# Tuning a nanobody against a bacterial nucleotidyltransferase domain

The target is a bacterial nucleotidyltransferase domain-containing protein, possibly just one domain of it. The binder is a 115-residue nanobody.

Target sequence: MKRIEDIDTGLKPQVIAAIRGVLLEYPEIESAILYGSRATGQWRRASDIDLTLTGKSLTYARLCEIDYELDELLLPWKIDLSILHQIKNPELVRRIEIDGVLLYEAHTKDETVTPSVSGNTS

Starting nanobody: QVQLQESGGGLVQPGGSLRLSCAASGSTDIIFLMGWYRQPPGKQREWVATINLKGRTFYADSVKGRFAISRDNAKNTVYLQMNDLKPEDTAVYYCNALEFYPYSWGQGTQVTVSS

The two are predicted to dock like this:
């Protein structure tokens, strides 16, 4: 899966860092995947942030808490939040698998294997 | 469009402190995020710290515990308190502001950490 640093999503590192700052407070989240127009490079300035979460322990109640905290970032774009394994539309799941961009990944047991994210922007 | 003016850069010894300021003017829109980036010599610009409208802060791992960002919404001013400075903190520091569309940038202020 492509990483957020490799794709022009129209979201600068400070926005990505703010979103990641919320997500890292929830250990149930294994990863967050950006999809839709920002993931495909077809974004407009007002495009939503389409974000889906992975994690076997994620519940609807926890999703509501995360959604509230993301709204409290007071970003100028709407964040459309979902849990990947709860998406019923198989065509949407397929598009996420093909076009999705990894925005956040929780630390794994072997954290020394994955290079850390560098905030390279211009 | 918002105009950003940085100040407070300079030369400091390792272990020293500096406080950067950035004043935003010329905008009637809400500034949702304010923050700091830096460009070390010969490297690409990198994100340092961000503060949102409610004062929630976010930091790059390399500066956590040493740098503190703050914001005065009445003055539209963001501050970066830099403590325990190291030679690798040497960079041009840029203020950044997010209104609805543009990522507005200041001209930068030089910070040099050297013996």

Numbering runs sequentially along each chain rather than following an antibody scheme. All structures and outcomes here are computed predictions, untested by experiment.

The starting design lies across two target helices and nearby loops. Its framework residues Y37 and W47 meet target P13 and Q14, and Y37 and CDR3's N96 both hydrogen-bond to that glutamine. In CDR1, F32 and L33 cover the target's L74–P76 loop. CDR2 rests F58 against target A18, G21 and L73, while its K54 and R56 form salt bridges with target E72 and E69. CDR3 also reaches target K12, R45, P76 and W77.

Each round mutates the baseline, meaning the best design so far, and the mutations carry forward only if the variant beats it.

## Round 1: E99Q

E99Q comes out ahead in the prediction and becomes the baseline. In CDR3, E99 only grazes target P76, and the glutamine makes no lasting target contact. The mutation removes a negative charge at nearly constant size, but the contacts do not explain the gain.

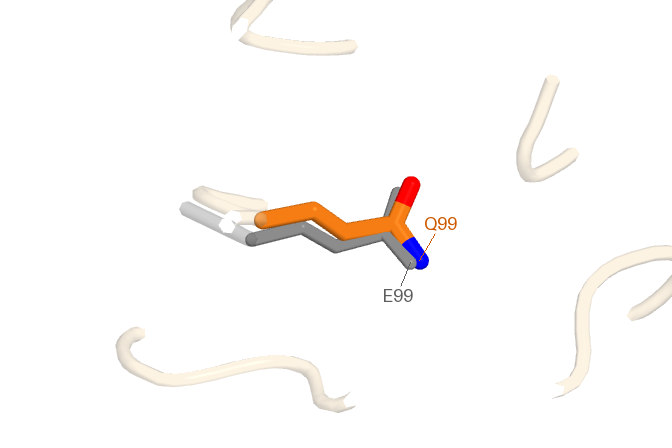
E99Q, with no target residue near enough to draw; close-ups show old side chains in gray, new ones in orange and target residues in blue. Each close-up shows one of several predicted models, with close polar atoms joined by dashes; the discussion ignores those that don't recur across predictions.

## Round 2: F32D, F58R, Y103P

Together, F32D, F58R and Y103P are predicted to be severely damaging, leaving no reliable placement on the target. F32 had covered target P76, F58 target A18 and L73, and Y103 had lain along target K12, hydrogen-bonding to its backbone. Each CDR loses an aromatic ring, and two charges arrive at nonpolar surfaces, so there are several plausible causes.

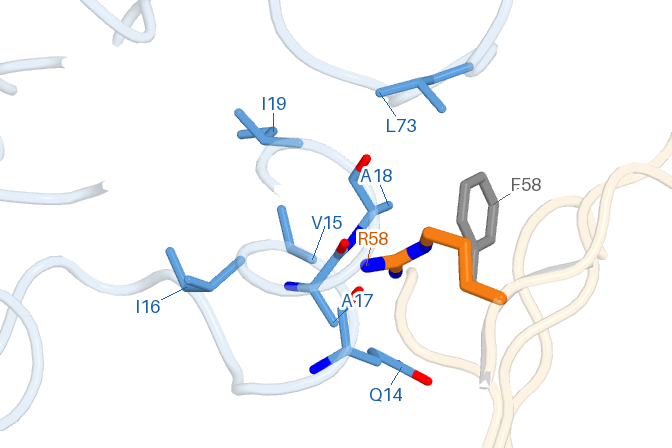
F58R, overlaid on the earlier pose, near target A17, A18 and L73.

## Round 3: L53Y

L53Y alone falls far behind in the prediction, and the docking becomes uncertain. This CDR2 leucine only brushes target L74, so lost contact hardly explains the result. The larger ring may fit poorly into the loop as it stands.

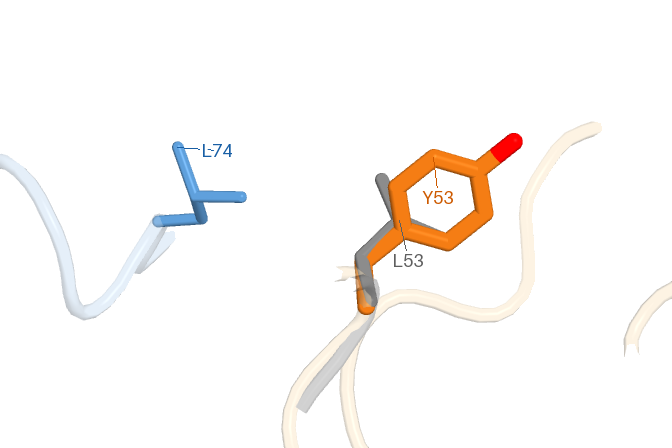
L53Y, overlaid on the earlier pose, beside target L74.

## Round 4: N52Q, F58A, N96Q, Y101L

The combination of N52Q, F58A, N96Q and Y101L is predicted to be highly damaging, with no dependable binding geometry. N52 had hydrogen-bonded to the backbone of target E72 and L73, and N96 to target Q14. Glutamine keeps the amide but adds a carbon, which could misalign those bonds. The rings against target A18 and L73 (F58) and target R45 (Y101) also disappear.

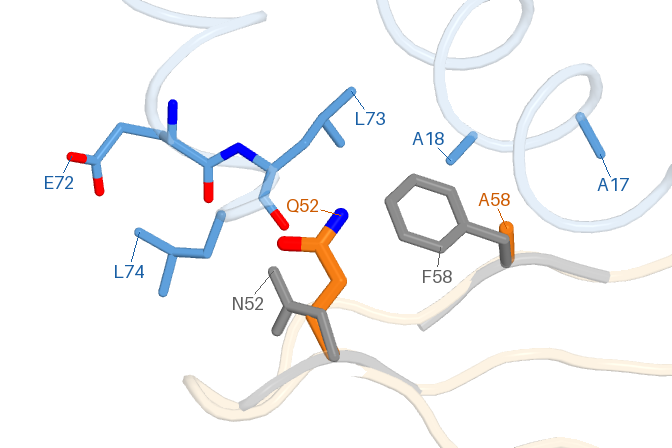
N52Q and F58A, overlaid on the earlier pose, near target A18, E72 and L73.

## Round 5: F32A

F32A comes out far behind in the prediction, and the nanobody can no longer be placed with confidence. Its CDR1 ring had rested on target P76, a favorable type of pairing that a methyl group cannot reproduce. This baseline appears to depend on that contact.

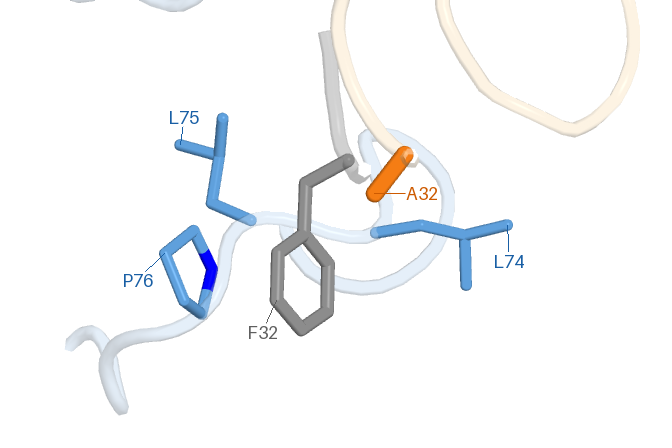
F32A, overlaid on the earlier pose, beside target L74, L75 and P76.

## Round 6: F32Q, F100N, Y101Q, Y103R

F32Q, F100N, Y101Q and Y103R are predicted to be very damaging as a group, again without a trustworthy pose. Polar side chains replace the rings that covered target P76 (F32), target R45, A46 and P76 (F100), target R45 (Y101) and target K12 (Y103). Losing so much buried surface is a likely cause, and the new arginine may also repel that lysine.

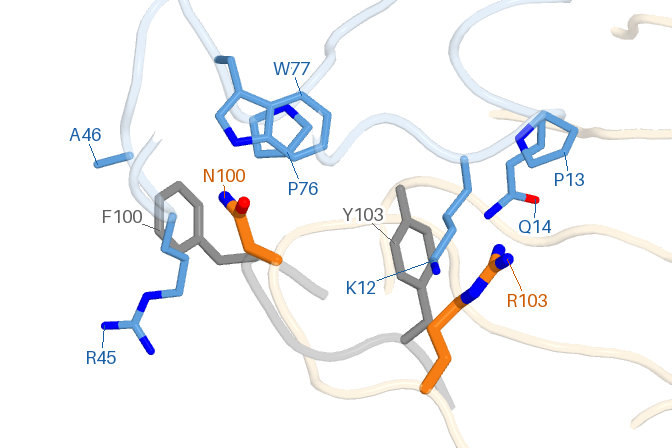
Y103R and F100N, overlaid on the earlier pose, near target K12, R45 and P76.

## Round 7: F32Y, F100D, Y101R, Y103N

With F32Y, F100D, Y101R and Y103N, the design comes out behind in the prediction. Y32 preserves the ring against target P76, but CDR3 loosens. D100 only skims target R45 and P76, and R101 hardly reaches the like-charged target R45. N103 stays against target K12 without the backbone hydrogen bond. These thinner contacts probably account for the decline.

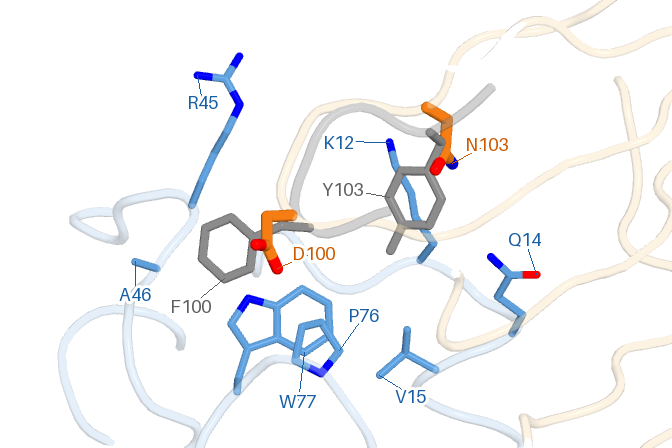
Y103N and F100D near target K12, R45 and P76.

## Round 8: R56M, F58W, F100M, Y103T

R56M, F58W, F100M and Y103T are jointly predicted to be damaging, and the pose is unreliable. Methionine cannot replace R56's salt bridge to target E69, and tryptophan may crowd target A18 and L73. The rings of F100, over target R45, A46 and P76, and Y103, along target K12, go too, so no single cause stands out.

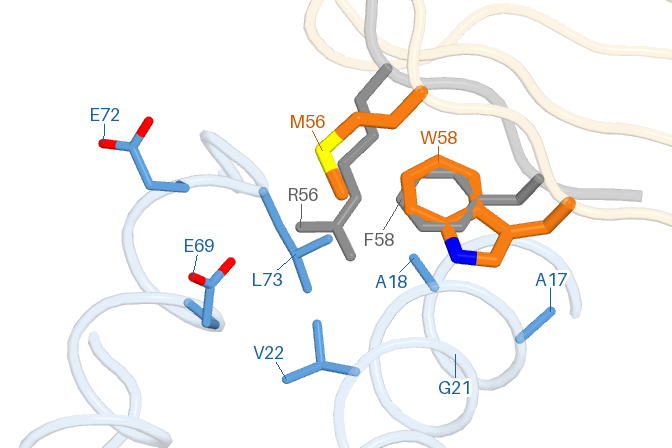
F58W and R56M near target A18, E69 and L73.

## Round 9: F32A, F100D, P102D

F32A, F100D and P102D come out far ahead in the prediction, giving a new baseline. P102 had no persistent target contact, whereas D102 forms a salt bridge with target R45. A32 and D100 keep only a light touch on target P76, but Y101 spreads onto target A46 and P76, and W47 gains contact with target P13.

F32A was costly alone, so its partners evidently change what the interface needs. The new charge pair and Y101's wider reach plausibly compensate for the lost rings, although P102D is never tested by itself.

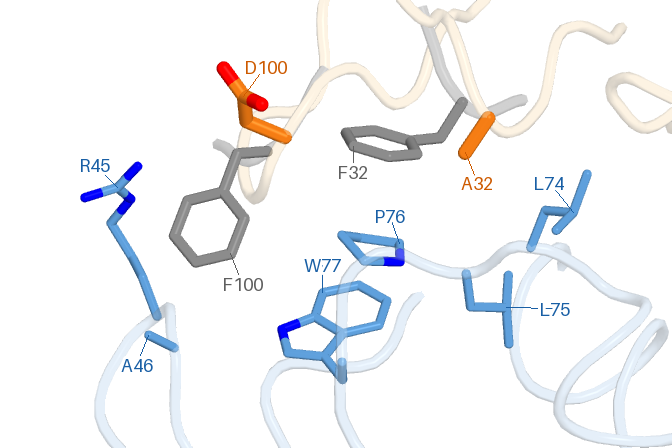
F100D and F32A near target R45, L74 and P76.

## Round 10: A32S, L53Y, T57P, Y103D

A32S, L53Y, T57P and Y103D put the design behind in the prediction. S32 remains marginal, Y53 meets target L74 as leucine did, and position 57 stays off the target. D103 gains a salt bridge to target K12 but loses tyrosine's backbone hydrogen bond there and its contacts with target Q14 and V15. N52's bond to target L73 and W105's contact with target K12 also vanish. One new charge pair apparently cannot repay these losses.

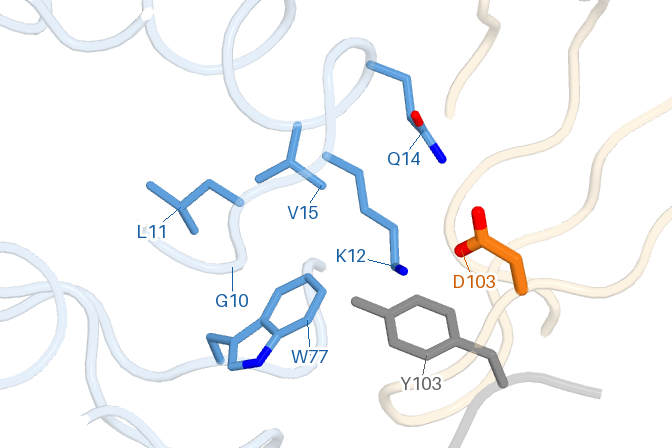
Y103D near target K12, Q14 and V15.

## Round 11: L33F, K54R, Y101F, D102S

The set L33F, K54R, Y101F and D102S is predicted to be damaging. F33 adds contact with target A18, R54 keeps the salt bridge to target E72, and F101 keeps tyrosine's partners. However, S102 offers target R45 only a hydrogen bond, F58 leaves target G21, and Y103 leaves target Q14. Losing the charge pair at position 102 is one reasonable explanation, and the bulkier F33 may also shift the fit.

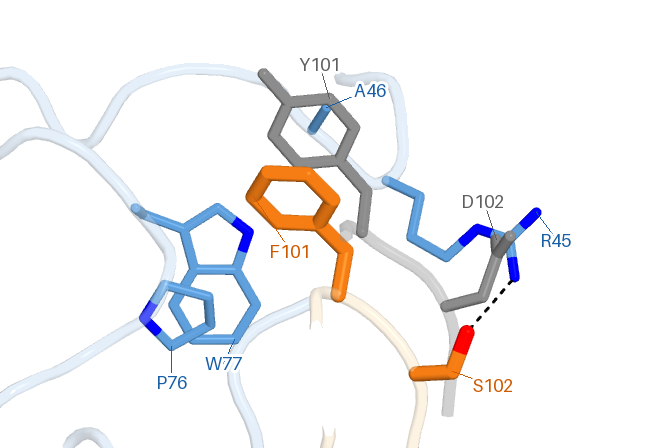
Y101F and D102S near target R45, A46, P76 and W77.

## Round 12: D29G, N52A, L53Y, T57P

D29G, N52A, L53Y and T57P are predicted to be advantageous and join the baseline. A52 gives up asparagine's hydrogen bond to the backbone of target L73, while Y53 maintains contact with target L74. K54 now lies closer along target E72, and R56 gains target V22.

Positions 29 and 57 have no stable target contact, so any effect is probably indirect, perhaps through loop shape. L53Y and T57P both appeared in round 10, suggesting that their value depends on the accompanying mutations.

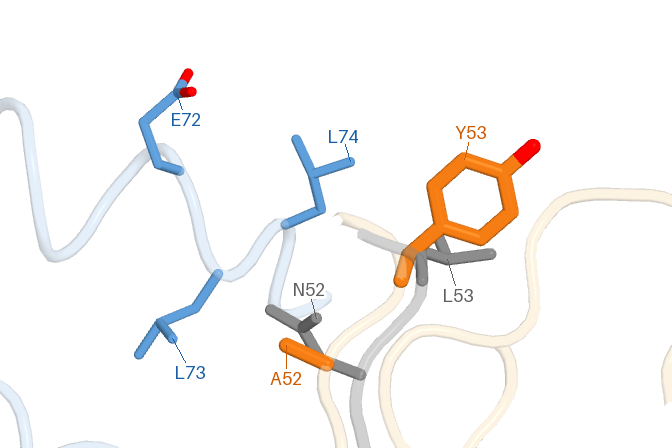
N52A and L53Y beside target E72, L73 and L74.

## Round 13: T50W, K54L, Y103R

The prediction places T50W, K54L and Y103R far behind, with no convincing docked arrangement. Tryptophan may be too large where T50 met target Q14, and leucine cannot sustain K54's salt bridge to target E72. Arginine brings positive charge toward target K12 and removes the ring that also touched target Q14 and V15. Any of these could contribute.

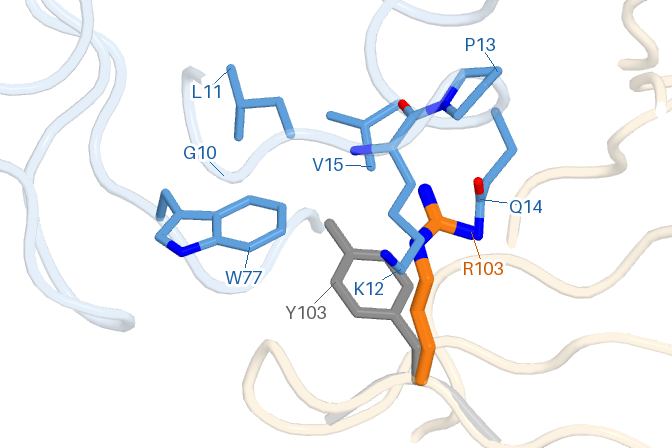
Y103R, overlaid on the earlier pose, near target K12, Q14 and V15.

## Round 14: Y101I

Y101I is predicted to be tolerated, finishing about level, so the baseline keeps tyrosine. Isoleucine touches the same target residues, R45, A46, P76 and W77, and adds a backbone hydrogen bond with that arginine. Nonpolar bulk seems sufficient at this CDR3 position, with or without a ring.

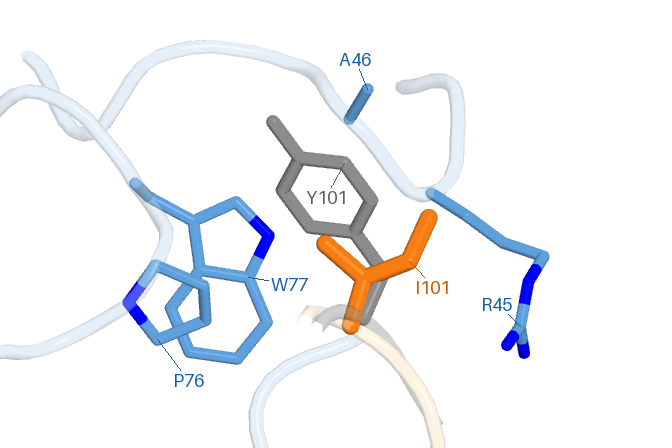
Y101I among target R45, A46, P76 and W77.

## Round 15: A52H, Y53N, K54Y, F58V

Changing CDR2 through A52H, Y53N, K54Y and F58V is predicted to be severely damaging. H52 gains contact with target L73, but N53 scarcely reaches target L74, and Y54 loses the salt bridge to target E72. V58 meets target A17 instead of A18, G21 and L73. R56 also releases target G21 and V22, and L98 releases target P76, suggesting that the disruption spreads beyond the mutated sites.

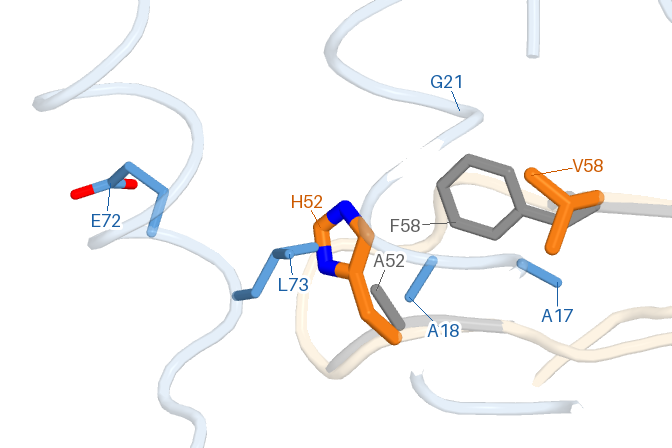
F58V and A52H near target A17, A18 and L73, with the old binder overlaid on the new pose.

## Round 16: A32P, T50S, Y53R, F58M

A32P, T50S, Y53R and F58M come out far behind in the prediction. P32 settles against target L74, and R53 gains a salt bridge and backbone hydrogen bond with target E72. But S50 retreats from target Q14, and M58 covers target A17 and A18 while abandoning G21 and L73. Y37's bond to the backbone of target Q14 and R56's salt bridge to target E69 also break. The new contacts seem a poor trade for the established ones.

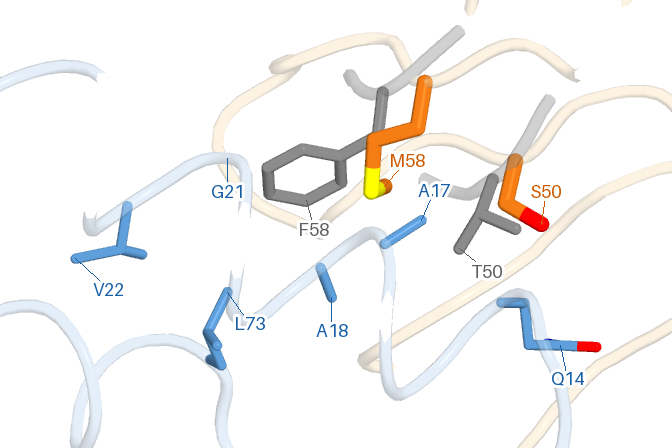
F58M and T50S near target Q14, A17, A18 and L73.

## Round 17: L98I

L98I is predicted to be tolerated, with no clear gain, and is not carried forward. Isoleucine retains leucine's contacts with target P76 and W77 and adds target Q14. This CDR3 site appears to accept either branching pattern.

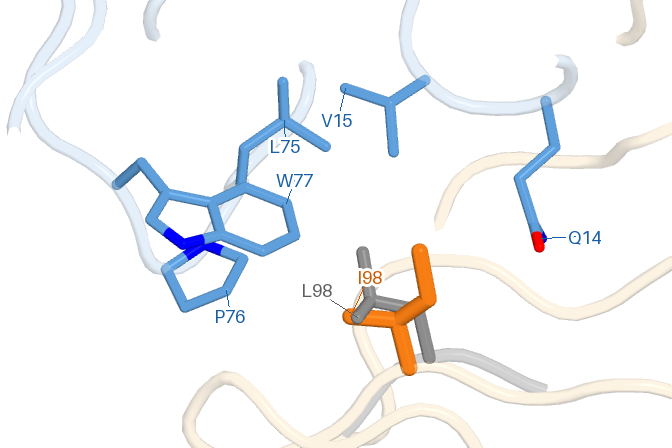
L98I near target Q14, P76 and W77.

## Round 18: I30A, R56A, D100M, Y101W

I30A, R56A, D100M and Y101W leave the design behind in the prediction. A30 no longer reaches target L74. A56 loses arginine's salt bridge to target E69, its hydrogen bond to the backbone of target G21 and its contact with target V22. M100 remains peripheral, while W101 keeps tyrosine's partners and adds a backbone hydrogen bond with target R45. The two truncations are therefore the likeliest causes.

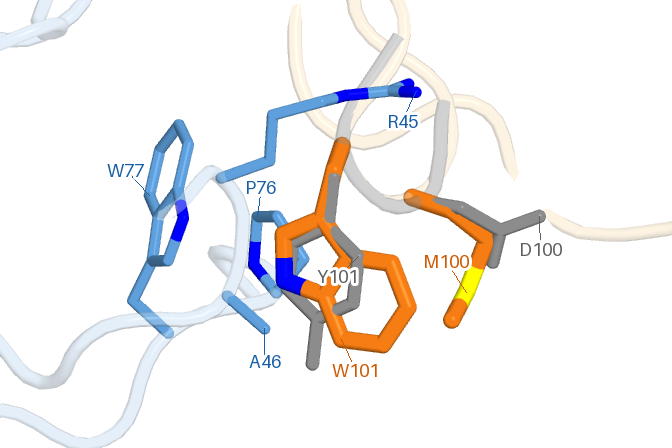
Y101W and D100M near target R45, A46, P76 and W77.

## The final design

The best design is the round 12 variant, carrying D29G, F32A, N52A, L53Y, T57P, E99Q, F100D and P102D. It comes out far ahead of the start in the prediction, with a confidently modelled interface.

Final nanobody: QVQLQESGGGLVQPGGSLRLSCAASGSTGIIALMGWYRQPPGKQREWVATIAYKGRPFYADSVKGRFAISRDNAKNTVYLQMNDLKPEDTAVYYCNALQDYDYSWGQGTQVTVSS

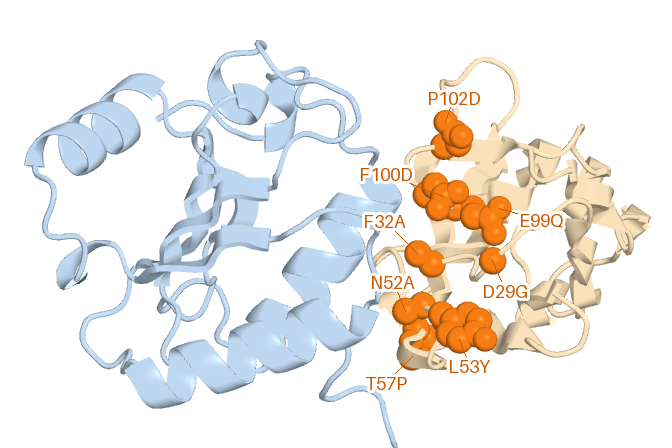
The final complex, with the target in pale blue, the nanobody in pale orange and side chains that differ from the start as orange spheres.

## What this target wants

The predictions favor a largely nonpolar interface with matched charges around it. Target Q14 is held by hydrogen bonds from the nanobody's Y37 and N96, with L33, W47 and compact T50 alongside. The target's L74–W77 loop suits hydrophobic side chains, supplied by binder I30, L33, Y53, L98 and Y101. Isoleucine does about as well at 98 or 101.

Binder positions 54 and 56 favor positive side chains facing target E72 and E69, and position 102 an acid facing target R45. Phenylalanine suits position 58, over target A18, G21 and L73, and tyrosine suits 103, beside target K12 and W105 of the nanobody. Every variant replacing either ring falls behind, though always with other mutations present.

The predictions argue against removing these salt bridges, stripping several rings without compensation, or buying a new charge pair at the cost of established packing. They also caution against judging a mutation out of context: F32A and L53Y each fall far behind alone, yet both belong to the best design.